Client: A tyrosine sits midway along the helical site on my target, ribosome hibernation promoting factor from the FCB group of bacteria. The sequence, possibly a single domain, is: MNINITSRHFRADEALKSYAETKISRLGKFFDGVVNCDVIFSPDHSKSNGSHKLVEIKLAVYNKILTAQETTDDYFKGIDKAVDKLEMQLKKFKEKLHHE

My starting nanobody is: DVQLVESGGGSVQAGGSLRLSCAASGKNFEILFMGWFRQAPGKEREGVAAGIPDDGSTYYADSVKGRFTVSLDNAENTVYLQMNSLKPEDTALYYCAARAALSTSSGRRKFKTYWGQGTQVTVSS

Consultant: That tyrosine is the target's Y19, with both chains numbered sequentially rather than by an antibody scheme. Its helix also presents E14, A15, S18, T22 and R26 to the binder, while the target's D74 and F76 lie nearby. All structures and changes in binding here are computed, and none is confirmed by measurement. Each trial is compared with the reference, meaning the best design so far.

Client: The first mutation is S57->Y in the binder's CDR2. The serine only grazes the target's T22 and R26.

Consultant: The modelled interaction gets stronger, and this becomes the reference. Y57 lies against the target's T22, S25, R26 and K29 and hydrogen-bonds to the S25 backbone. The ring probably covers helix surface that serine cannot reach. Binder F33 also picks up T22 and binder Y59 picks up S25, while binder I52 loses K23.

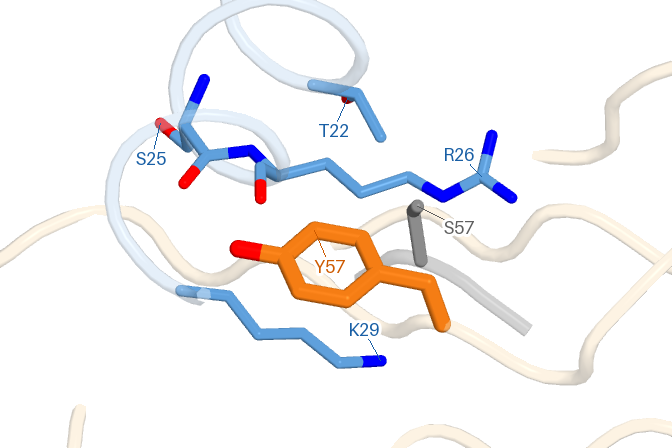
S57->Y beside target T22, S25, R26 and K29, with the old side chain gray, the new one orange and target residues blue. Throughout, dashed lines are the polar contacts of just the one model drawn; the text follows the consensus of the predictions, so the two can differ.

Client: What about R99->W in CDR3? The arginine forms a salt bridge with the target's D74 and rests against F76.

Consultant: The modelled interaction becomes much weaker, so R99 stays. The variant has no reliable placement on the target. Tryptophan gives up the salt bridge, and its broad double ring may fit poorly here.

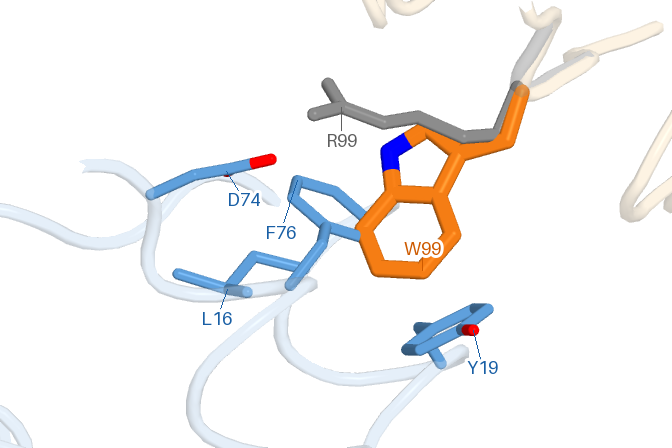
R99->W laid onto the reference pose, with target L16, Y19, D74 and F76.

Client: And R99->D, replacing that same partner of D74 and F76?

Consultant: Predicted binding falls sharply, and no dependable pose emerges. Aspartate would bring negative charge toward the target's D74 and offer little surface to F76, both plausible penalties.

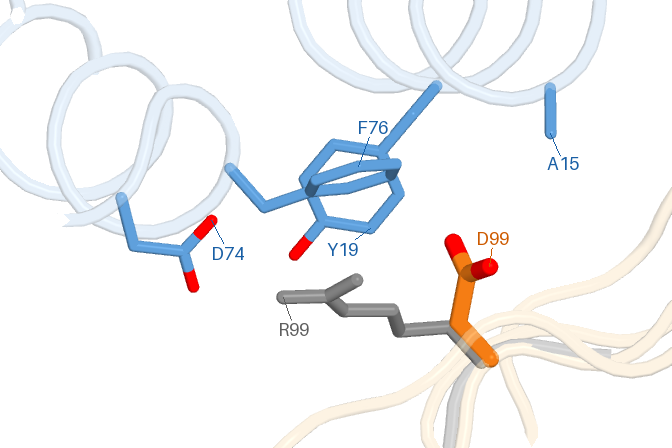
R99->D laid onto the reference pose, with target A15, Y19, D74 and F76.

Client: In CDR2, D55 makes a salt bridge with the target's R26. What does D55->V do?

Consultant: It greatly weakens the modelled interaction and leaves the binder's position uncertain. Valine cannot pair with arginine's charge, which suggests that this salt bridge is worth keeping.

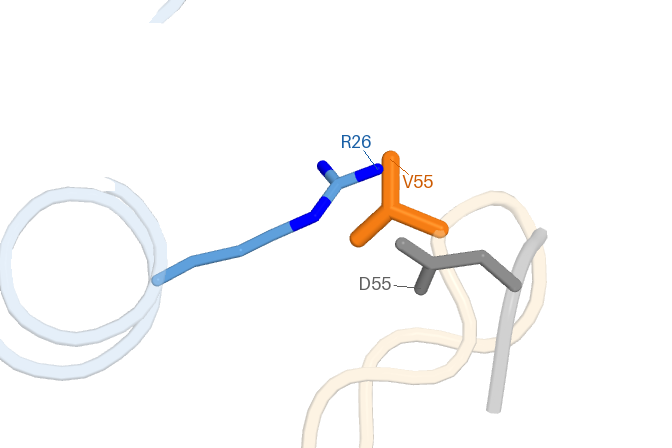
D55->V laid onto the reference pose, with target R26.

Client: Take Y57->K. The tyrosine covers the target's T22, S25, R26 and K29 and bonds to the S25 backbone.

Consultant: The modelled interaction is far weaker, with no convincing arrangement of the complex. Lysine lacks the flat ring, and its positive charge may be unwelcome beside the target's R26 and K29.

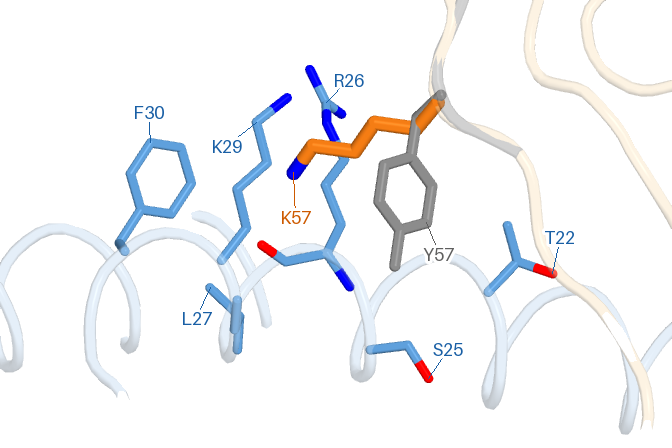
Y57->K laid onto the reference pose, with target T22, S25, R26, L27, K29 and F30.

Client: How does Y57->D compare, starting from the same ring contacts and backbone bond?

Consultant: It too is much weaker in the model, so Y57 stays. D57 touches the target's R26 and forms a salt bridge with it, and binder R45 gains one with E14. But the other tyrosine contacts vanish, along with those of binder F33 to T22 and binder Y59 to S25. Complementary charge apparently cannot replace broad coverage of the helix.

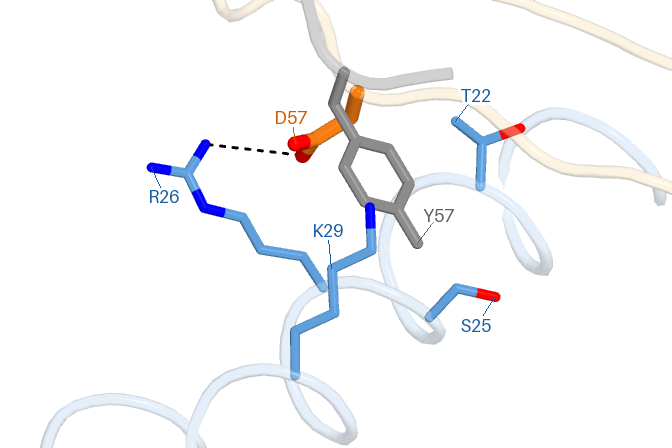
Y57->D with target T22, S25, R26 and K29.

Client: In CDR1, F33 sits against the target's S18, Y19 and T22. What happens with F33->T?

Consultant: The computed interaction weakens greatly, and the variant cannot be placed with confidence. Threonine is small and partly polar, so it probably leaves a gap where the ring meets the helix.

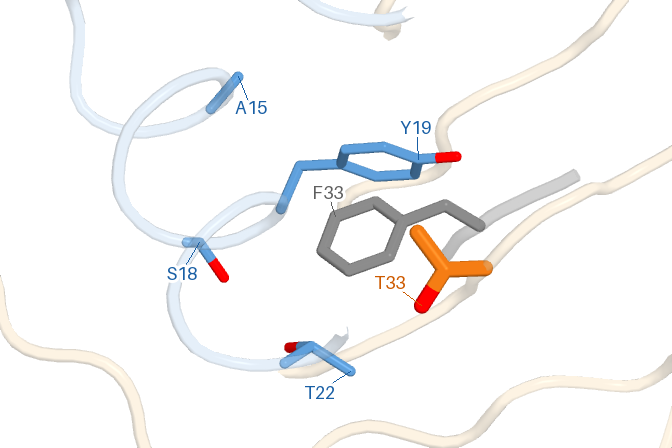
F33->T with target A15, S18, Y19 and T22.

Client: Consider R99->Y. The reference still has arginine there, paired with the target's D74 and touching F76.

Consultant: The modelled interaction gets much stronger, and Y99 joins Y57 in the reference. It nestles against the target's Y19 and F76 and hydrogen-bonds to D74, while binder R45 gains a salt bridge with E14. Positive charge at 99 is therefore dispensable. Tyrosine seems to combine a ring that suits the aromatic neighbors with a hydroxyl placed for D74, a geometry that neither tryptophan nor aspartate offers.

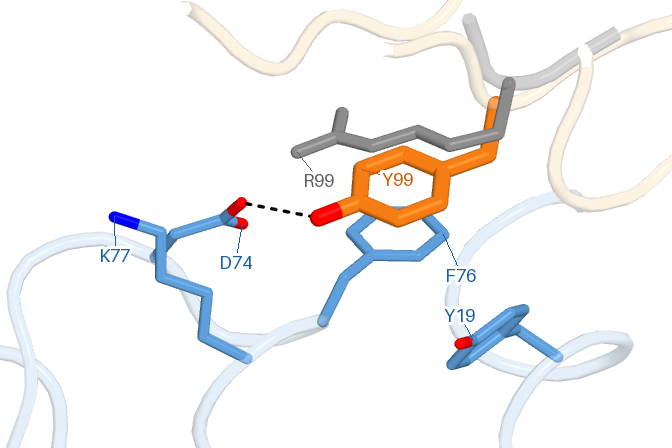
R99->Y with target Y19, D74, F76 and K77.

Client: Also in CDR3, T113 just brushes the target's F76. What comes of T113->L?

Consultant: The modelled interaction is essentially unchanged, and the reference keeps T113. Leucine does contact the target's A15 and F76, but these contacts don't explain why predicted binding stays level.

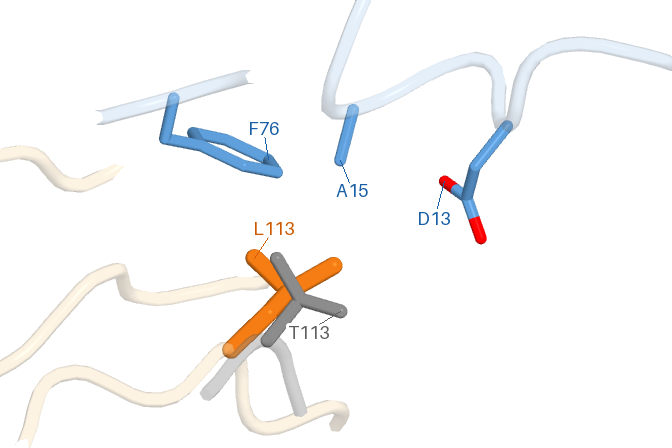
T113->L with target D13, A15 and F76.

Client: What about F33->I, replacing the ring that meets the target's S18, Y19 and T22?

Consultant: A much weaker modelled interaction results, without a trustworthy pose. Isoleucine is hydrophobic, but its short, branched shape probably cannot reproduce the flat face of phenylalanine.

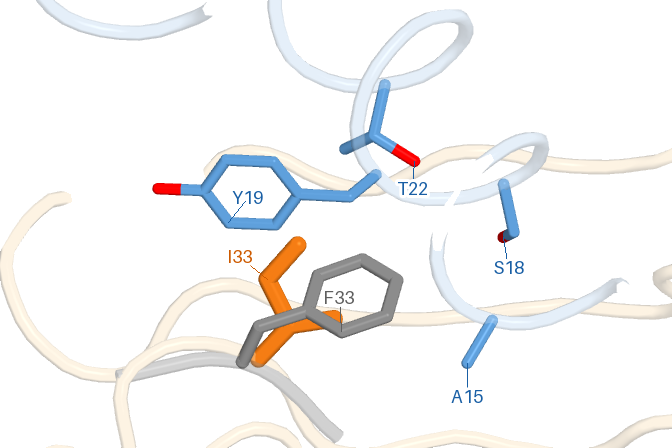
F33->I laid onto the reference pose, with target A15, S18, Y19 and T22.

Client: And F33->M, at that same contact with S18, Y19 and T22?

Consultant: Predicted binding drops steeply, and the placement is again unresolved. Methionine has reach and flexibility, so length and nonpolar character alone do not seem to be enough.

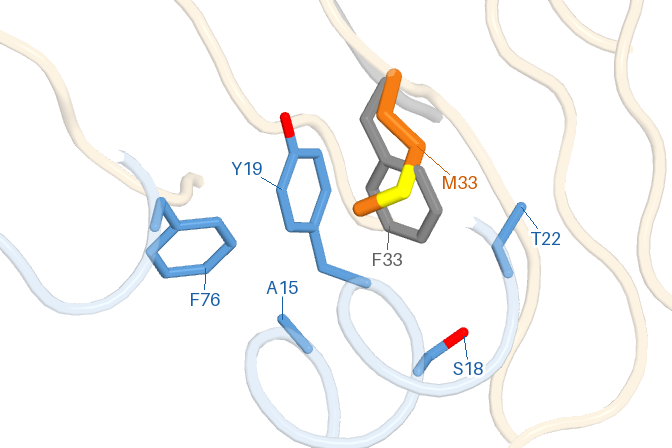
F33->M laid onto the reference pose, with target A15, S18, Y19, T22 and F76.

Client: How does F33->R fare in place of the ring on those target residues?

Consultant: The modelled interaction gets far weaker, with no reliable pose, and F33 stays. Arginine would put a charge against an uncharged patch. Taken together, these substitutions suggest that the patch favors a rigid aromatic side chain.

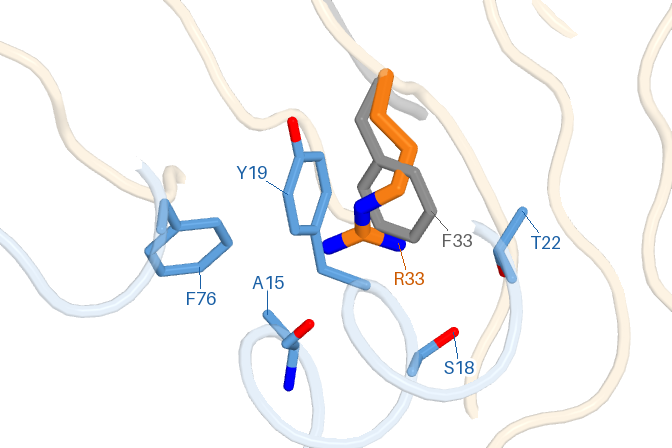
F33->R laid onto the reference pose, with target A15, S18, Y19, T22 and F76.

Client: In CDR2, I52 now contacts the target's T22 and R26. What does I52->Y give?

Consultant: It gives a far weaker modelled interaction and no well-defined complex. Tyrosine is considerably larger than isoleucine and may crowd the space between the binder's loop and the target's helix.

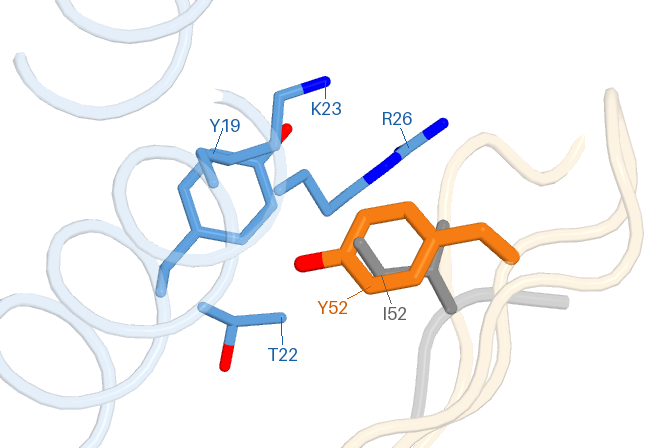
I52->Y with target Y19, T22, K23 and R26.

Client: Nearby in CDR2, A50 makes only glancing contact with the target's S18 and T22. What about A50->N?

Consultant: Predicted binding holds about level, so A50 remains. N50 touches the target's T22 and hydrogen-bonds to it. That bond may only repay the cost of taking water away from the polar groups.

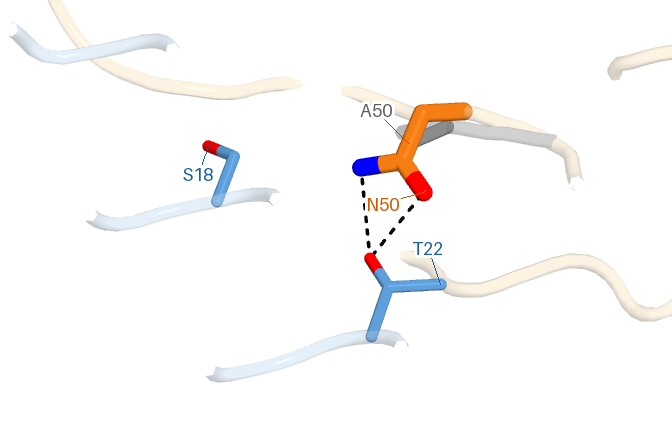
A50->N with target S18 and T22.

Client: Take I52->D, where the isoleucine leans on the target's T22 and R26.

Consultant: The modelled interaction weakens severely, and the pose is uncertain. Although the target's R26 is close, aspartate removes nonpolar contact and adds charge near the binder's own D54 and D55. Either could outweigh an attraction to the arginine.

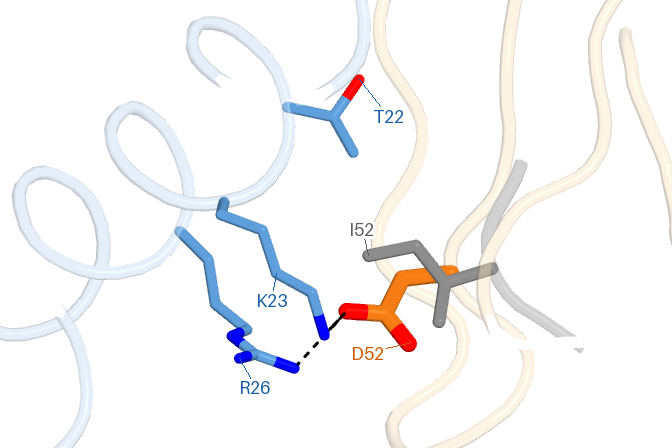
I52->D laid onto the reference pose, with target T22, K23 and R26.

Client: What does I52->L do to that same contact with T22 and R26?

Consultant: The modelled interaction gets stronger, and L52 enters the reference. Leucine keeps the target's T22 and R26 and also reaches K23, though binder F33 loses touch with T22. It has isoleucine's size but branches farther from the backbone, which may suit the nonpolar stems of K23 and R26.

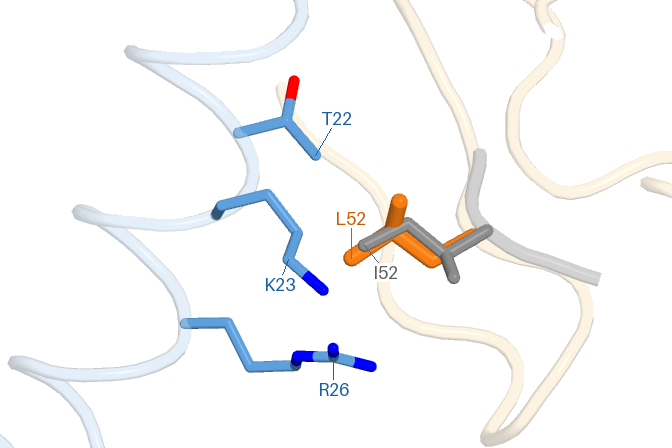
I52->L with target T22, K23 and R26.

Client: Which design comes out best overall?

Consultant: The one carrying S57->Y, R99->Y and I52->L. Its modelled interaction is much stronger than that of the starting nanobody, and its interface is predicted with confidence. Its sequence is: DVQLVESGGGSVQAGGSLRLSCAASGKNFEILFMGWFRQAPGKEREGVAAGLPDDGYTYYADSVKGRFTVSLDNAENTVYLQMNSLKPEDTALYYCAAYAALSTSSGRRKFKTYWGQGTQVTVSS

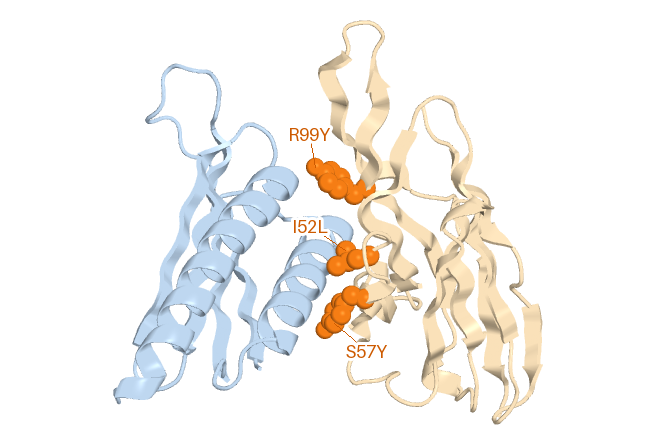
The whole final complex, with the target pale blue, the binder pale orange and side chains that differ from the start as orange spheres.

Client: So what does this target want from a binder?

Consultant: The predictions favor aromatic side chains at particular binder positions: phenylalanine at 33 against the target's S18 and Y19, tyrosine at 57 along T22, S25, R26 and K29, and tyrosine at 99 against Y19 and F76, with a hydrogen bond to D74. Position 52 favors a medium-sized aliphatic residue, with leucine the best of those tried. Position 55 favors keeping aspartate for the target's R26, which binder D54 also pairs with.

Other binder residues support the modelled interface, though no trial tests them. F37 meets the target's E14, A15 and S18, W115 meets A15, and Y59 meets E21, T22 and S25. Binder E44 and R45 form salt bridges with the target's R11 and E14, respectively.

The predictions argue against giving up the ring at 33, putting lysine or aspartate at 57, tryptophan or aspartate at 99, tyrosine or aspartate at 52, or valine at 55. Extra contacts from N50 or L113 bring no clear predicted gain, so the fit of a side chain appears to matter more than simply adding contact.